Client: The target is large ribosomal subunit protein uL11.

Target sequence: MAKKIDGYIKLQVPAGKANPSPPIGPALGQRGVNIMAFCKEFNAATQKLEVGLPIPVVITVYNDKSFTFIMKTPPASILLKKAAGIQKGSSVPNKTKVGKLTRAQLEEIATTKEPDLTGADLDARVRTIAGSARSMGLEVEL

Starting minibinder sequence: GGEEEFEEMAREFEEEMERLWREYQSYKGDPEKLIKALIRLIRMAEYFLEEYEESPDPETRKLIFIFILRYIKLIRKLIELLREQ

This is the structural model for those sequences.
């Protein structure tokens, strides 16, 4: 039987660390969605990812209070900070560098964002991500 | 297995409860923020009570009960902070 969509819940959830504390618990509880079921399913779906990596999630809520969810890729800035081992970018990026990234790390980030990249498309994406890294104060080794 | 995943979730939940308590202490002197926080905690306890009643799995029920107790503890601490205003 086809279920009717009742609405959507948009959250950012740390990989492997979903639990019923705010914001997850209140957002789901308010809609009558089973909180523990989501936490278990999300943690299972993200068990191979770096623990704590912020994952954008869109939860579809149906009129029978069941749900499905999709996970989006984290923003490039988050992936760059994690790869470089920093928490915050430079306030003067052209003078004060706060970390360094290699081409291999940039390629990994590009592939995470868009897994089917090939050849020239990958190279173009790497250069775009390198530009983002430089604007944060990261040195880039291409 | 399943027990290790529940224990890890409980540990993460405990860390978040401690972070919430520190946040609520920063609301000292602002009773409206403290009252709003209290209302949200009570609502969460109510959501977990409902989920507890609906859960058939004993391990999940045990974990939900632990979460309820932790919310009640935080509610008590917040009420004490309000009484100091």
């Amino acid at each position: 039987m086809a279920k009717k969509i009742d609405g959507y819940i948009k959250l950012q959830v740390p990989a492997g660390k979903a639990n019923p504390s705010p914001p997850i618990g209140p957002a789901l509880g308010q809609r009558g969605v089973n909180i523990m079921a989501f936490c278990k399913e999300f943690n299972a779906a993200t068990q191979k990812l770096e623990v704590g990596l912020p994952i954008p999630v869109v939860i579809t809520v149906y009129n029978d209070k069941s749900f499905t969810f999709i996970m989006k890729t984290p923003p490039a800035s988050i992936l760059l900070k994690k790869a470089a081992g920093i928490q915050k970018g430079s306030s003067v990026p052209n003078k004060t560098k706060v970390g360094k990234l290699t081409r291999a790390q940039l390629e990994e980030i590009a592939t995470t964002k868009e897994p089917d990249l090939t050849g020239a498309d990958l190279d173009a994406r790497v250069r775009t991500i390198a530009g983002s890294a430089r604007s944060m104060g990261l040195e880039v080794e291409l | 297995g399943g027990e290790e995943e529940f224990e890890e979730m409980a540990r993460e939940f405990e860390e978040e409860m401690e972070r919430l308590w520190r946040e609520y202490q920063s609301y000292k002197g602002d009773p409206e923020k403290l009252i709003k926080a209290l209302i949200r905690l009570i609502r969460m306890a109510e959501y977990f009570l409902e989920e507890y009643e609906e859960s058939p799995d004993p391990e999940t029920r045990k974990l939900i009960f632990i979460f309820i107790l932790r919310y009640i503890k935080l509610i008590r601490k917040l009420i004490e902070l309000l009484r100091e205003q």

Consultant: All structures and outcomes here are computed predictions, not laboratory measurements.

Client: The first step combines M44K and F48I in the binder's second helix. M44 rests on target G25 and P26, and F48 on target P20 and I35. What happens?

Consultant: The variant is predicted to bind more weakly, so the starting design remains the parent. It has no reliable pose. Placing a charge against a nonpolar surface may be costly, but the two mutations cannot be judged separately.

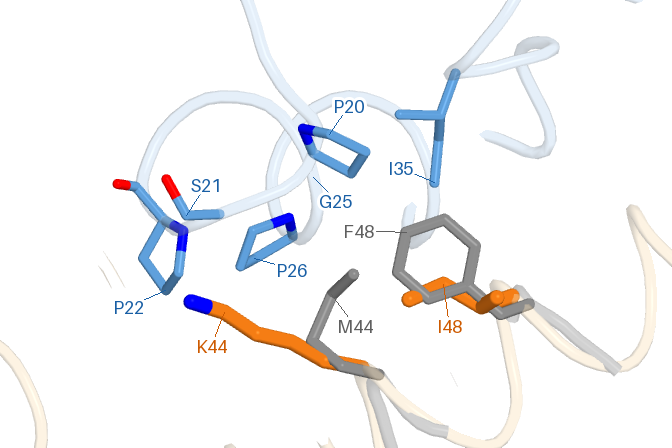
M44K and F48I are laid onto the parent's pose near target P20, G25, P26 and I35, with old side chains gray, new ones orange and target residues blue. Dashes in these pictures mark polar contacts in a single prediction; the description keeps to bonds found in a majority of the models.

Client: What about F67Y in the third helix, where the phenylalanine touches target P20 and M36?

Consultant: Predicted affinity decreases, and F67 stays. The variant's placement is uncertain, but the added hydroxyl may lack a hydrogen-bond partner between those nonpolar side chains.

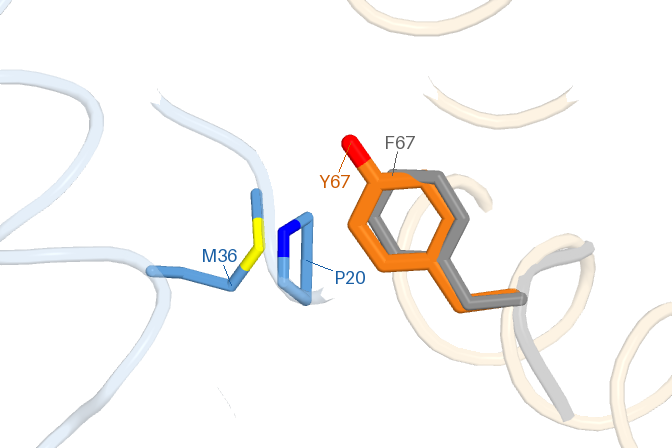
F67Y is overlaid on the parent's pose beside target P20 and M36.

Client: And M44A, which shortens the side chain lying on target G25 and P26?

Consultant: This is predicted to bind more tightly and becomes the parent. Alanine still touches target P26, and binder Y47 now does too. Binder Y71 gains a hydrogen bond to the target's P20 backbone and contact with its P22. The smaller residue may let its neighbors settle against the target in this particular design.

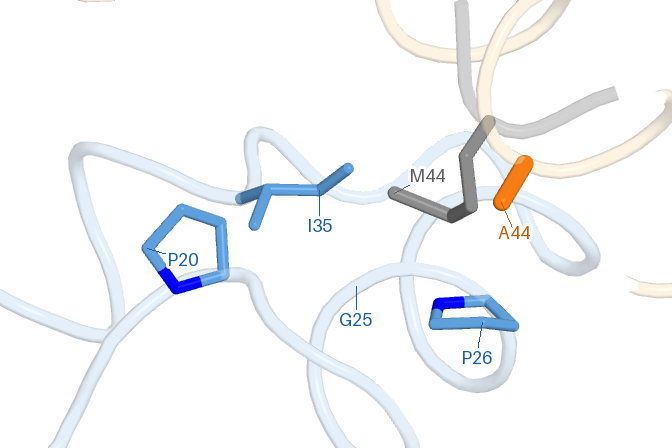
M44A is shown with target P20, G25, P26 and I35.

Client: Next come A44W and F48W. The alanine meets target P26, and the phenylalanine target P20 and I35.

Consultant: Predicted affinity is much lower, and neither is kept. No dependable pose emerges. Two tryptophans probably crowd this face of the helix, though either one could be responsible.

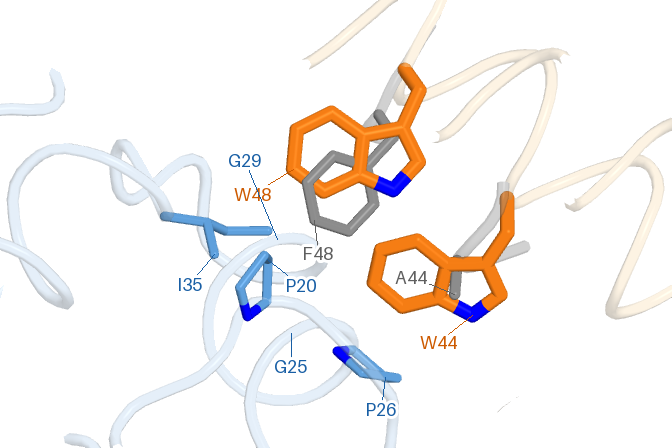
A44W and F48W appear with target P20, G25, P26, G29 and I35.

Client: How about F67Y with Y71E? F67 contacts target P20 and M36, while Y71 hydrogen-bonds to the target's P20 backbone and leans on its P22.

Consultant: The pair is predicted to destabilize the complex greatly and is dropped. There is no trustworthy pose to inspect. F67Y is already unfavorable in the starting design, and glutamate may add to the cost by replacing a ring against proline with a charge.

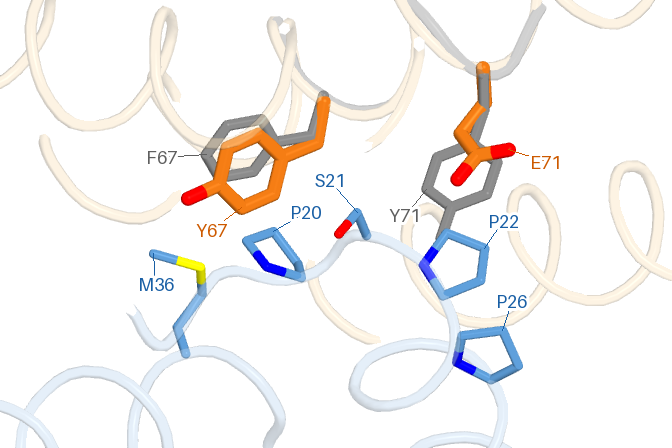
F67Y and Y71E are laid onto the parent's pose near target P20, P22 and M36.

Client: Y71W puts a different aromatic ring at that contact with target P20 and P22. How does it compare?

Consultant: It is predicted to bind far worse, so tyrosine stays. The binding geometry is unresolved, but the larger indole may be unable to reproduce tyrosine's fit and backbone hydrogen bond.

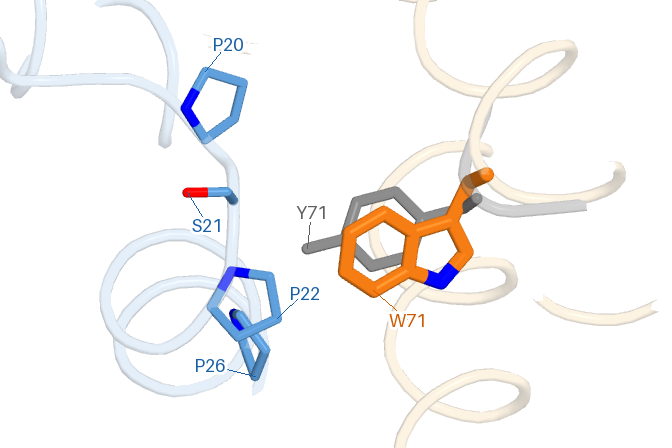
Y71W is overlaid on the parent's pose with target P20, S21, P22 and P26.

Client: In the binder's first helix, F6 lies against target K40. What does F6H do?

Consultant: Predicted affinity is about the same, and the parent is retained. Histidine only grazes target K40, and binder Y47 loses contact with target P26. This suggests that close packing at binder position 6 contributes little.

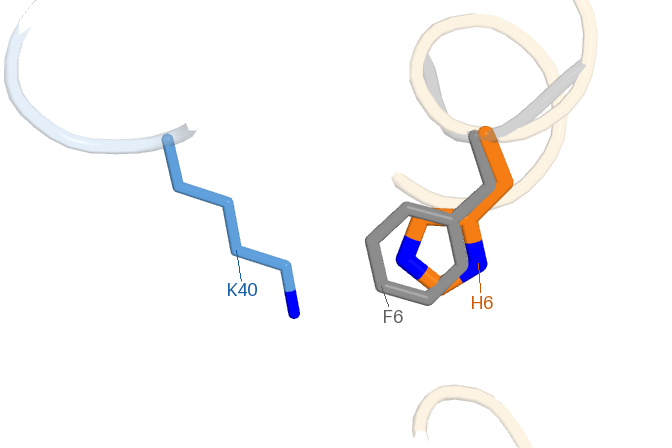
F6H is shown beside target K17.

Client: The next step pairs E12N with L20E, also in the first helix. E12 touches target K17 and forms a salt bridge with it, and L20 touches target P22.

Consultant: Predicted affinity increases, and both mutations carry forward. N12 still touches target K17, without the salt bridge, and E20 still meets target P22, while binder Y47 loses contact with target P26. These contacts do not explain the gain, and neither mutation can take sole credit. The salt bridge at this position does seem dispensable.

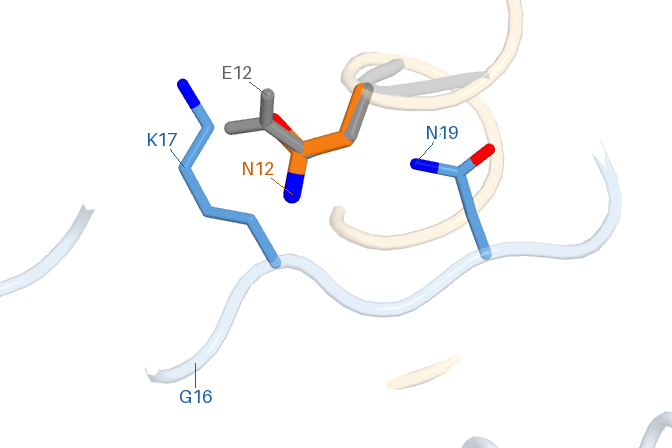
E12N is shown with target G16, K17 and N19.

Client: What about F6L with F48L? The first ring sits on target K40, the second on target P20 and I35.

Consultant: Together they are predicted to stabilize the complex, giving a new parent. L6 just brushes target M36 and K40, while L48 keeps both of its partners. Leucine may fit that hydrophobic patch more comfortably than phenylalanine, but this step does not isolate either mutation.

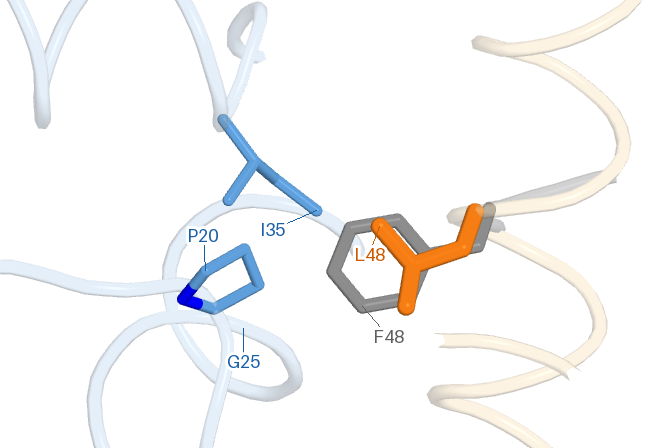
F48L appears among target P20, G25 and I35.

Client: Now L6F comes with E51R. L6 has only glancing contact with target M36 and K40. E51, in the second helix, lies against target N34, I35 and M36 and hydrogen-bonds to the backbone of the latter two.

Consultant: This variant is predicted to bind much more weakly and is set aside. It cannot be placed with confidence. Since L6F restores a residue that earlier parents carry, E51R is the likelier cause.

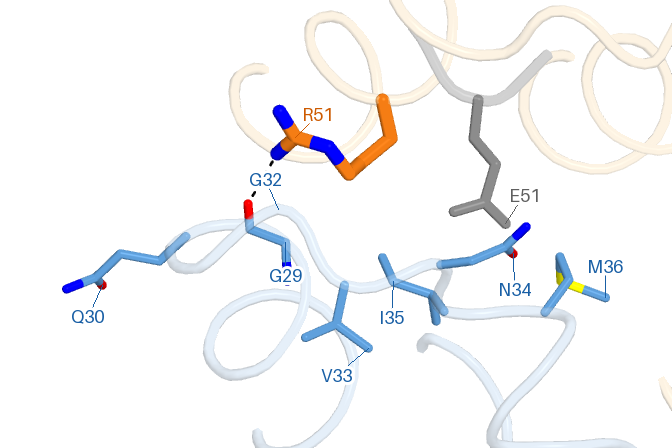
E51R is shown near target G29, Q30, N34, I35 and M36.

Client: And E51R alone, at that same contact with target N34, I35 and M36?

Consultant: Predicted affinity again decreases sharply, so E51 stays. Arginine touches only target N34, both backbone hydrogen bonds vanish, and binder M9 and T60 lose their packing against target M36. A carboxylate can accept hydrogen bonds from backbone NH groups, whereas arginine's side chain is a donor, which probably explains the loss.

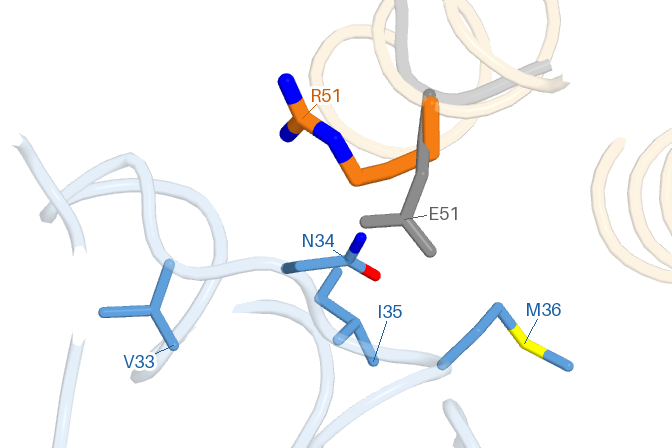
E51R is shown with target V33, N34, I35 and M36.

Client: What follows from N12Q with Y47N? N12 touches target K17, and in this parent Y47, on the second helix, covers target P26, G29 and Q30.

Consultant: The pair is predicted to bind far worse and is not kept. Q12 still touches target K17. N47 contacts target G29 and hydrogen-bonds to its backbone, but reaches neither of tyrosine's other partners. Binder M9 loses target N19, M36 and C39, although the third helix gains some contacts. Losing the broad ring is a plausible cause, but N12Q may contribute.

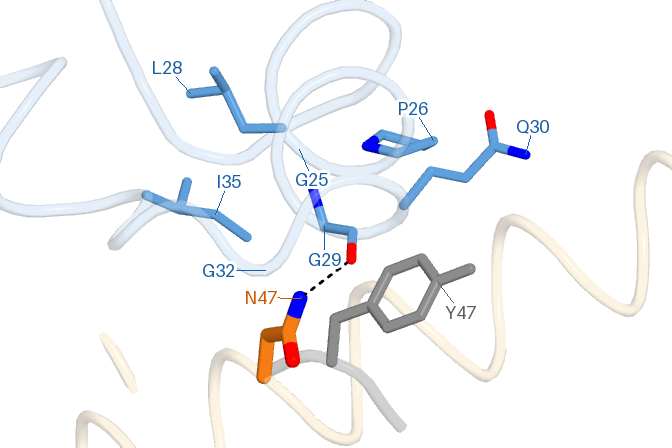
Y47N appears with nearby target residues, including P26, G29 and Q30.

Client: F13, in the binder's first helix, lies across target N19, P20 and S21. How does F13L fare?

Consultant: Predicted affinity is far lower, leaving the parent unchanged. Leucine skims target N19 and S21 and misses P20. Despite new contacts elsewhere, binder M9 again loses target N19, M36 and C39. Being hydrophobic seems insufficient here, as the loop probably needs the ring's reach and flat face.

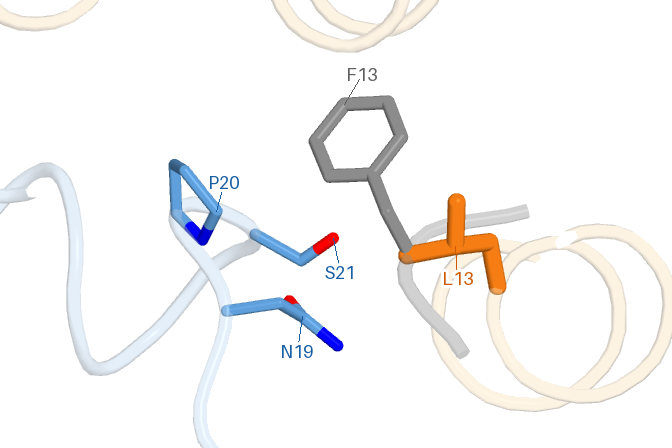
F13L is shown against target N19, P20 and S21.

Client: A44M restores the original methionine where alanine touches target P26. What is the result?

Consultant: Predicted affinity hardly changes, and alanine stays. Methionine reaches target G25 as well as P26. Binder L63 gains target M36, while binder M17 and L48 lose target S21 and P20, respectively. These changes may cancel, and alanine's earlier advantage seems to depend on the surrounding residues.

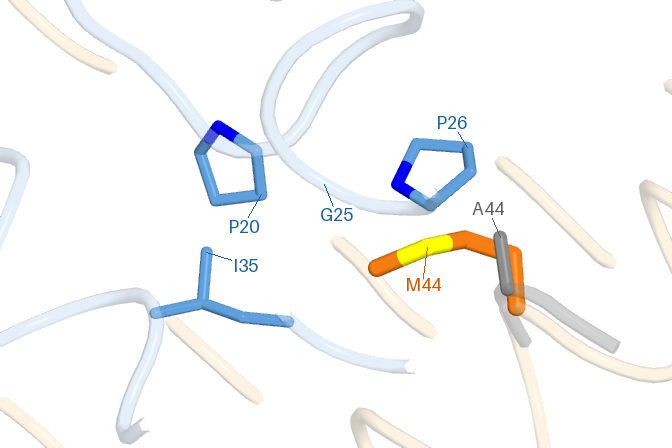
A44M is shown with target P20, G25, P26 and I35.

Client: What about F13K, replacing the ring on target N19, P20 and S21 with lysine?

Consultant: It is predicted to destabilize the complex severely, so F13 remains. Lysine hydrogen-bonds to target S21, but the binder shifts. Its M9, M17 and E20 lose contacts, its A44 and Y47 move onto target P22, and its R19 approaches the similarly charged target K17. As with leucine, the missing aromatic surface is the likely problem.

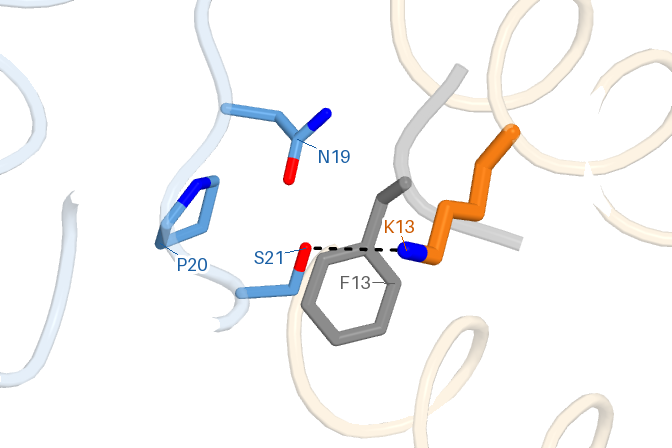
F13K appears beside target N19, P20 and S21.

Client: In this parent, E15 on the first helix forms a salt bridge with target K17. What does E15Q do?

Consultant: The variant is predicted to bind about equally well and is not adopted. Glutamine makes no consistent contact with the target. The salt bridge may be worth little because water competes for both charges.

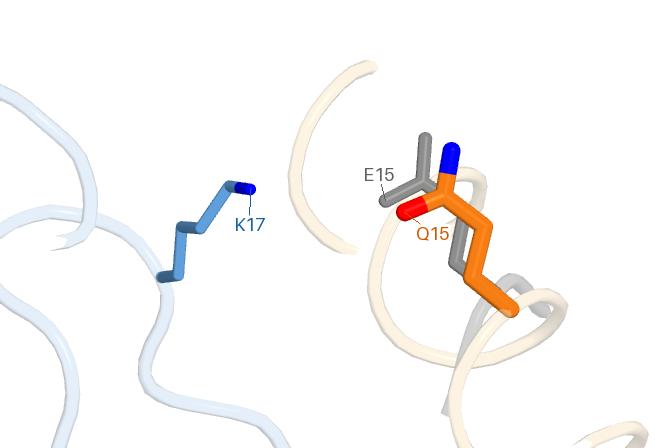
E15Q is shown with target K17.

Client: And E16N next door, where the glutamate makes only faint contact with target N19 and S21?

Consultant: Predicted affinity is higher, and the mutation is kept. Asparagine sits against target S21 and hydrogen-bonds to it. Its shorter, neutral side chain probably suits this small polar site better.

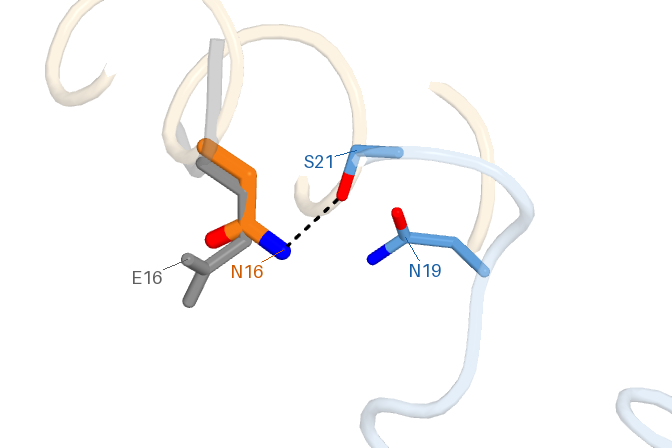
E16N is shown with target N19 and S21.

Client: Which design is best overall?

Consultant: The one carrying F6L, E12N, E16N, L20E, M44A and F48L. It is predicted to bind much more tightly than the starting design, and its interface is modelled with confidence.

Final sequence: GGEEELEEMARNFEENMEREWREYQSYKGDPEKLIKALIRLIRAAEYLLEEYEESPDPETRKLIFIFILRYIKLIRKLIELLREQ

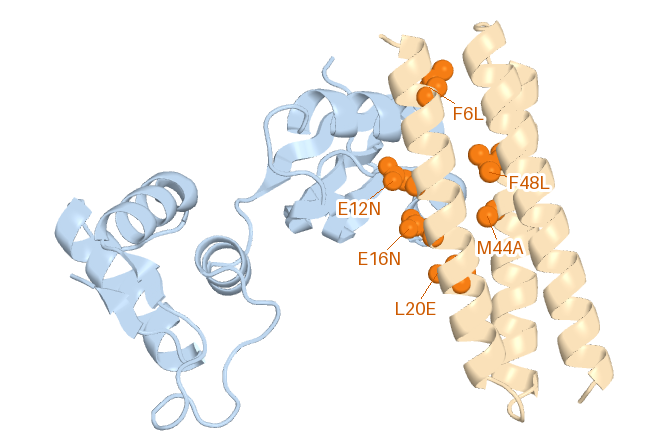
The final complex is shown with the target pale blue, the binder pale orange and the side chains that differ from the start as orange spheres.

Client: So what does this target want from a binder?

Consultant: The predictions favor aromatic rings around the target loop from N19 to P22: phenylalanine at binder positions 13 and 67, and tyrosine at 71 to hydrogen-bond with the backbone. They also favor glutamate at binder position 51, facing the backbone of target I35 and M36, and probably tyrosine at binder position 47, across target P26, G29 and Q30. Binder M9, T60 and I64 add packing around target M36, though no step tests them.

Around that core, the binder does well in the predictions with asparagine at 16, leucine at 48, and alanine or methionine at 44. Its position 6 seems tolerant, and salt bridges to target K17 appear optional. The predictions argue against leucine or lysine at binder position 13, arginine at 51, tyrosine at 67 and tryptophan at 71. Lysine or tryptophan at 44, isoleucine or tryptophan at 48, asparagine at 47 and glutamate at 71 are also suspect, although that evidence comes only from paired mutations.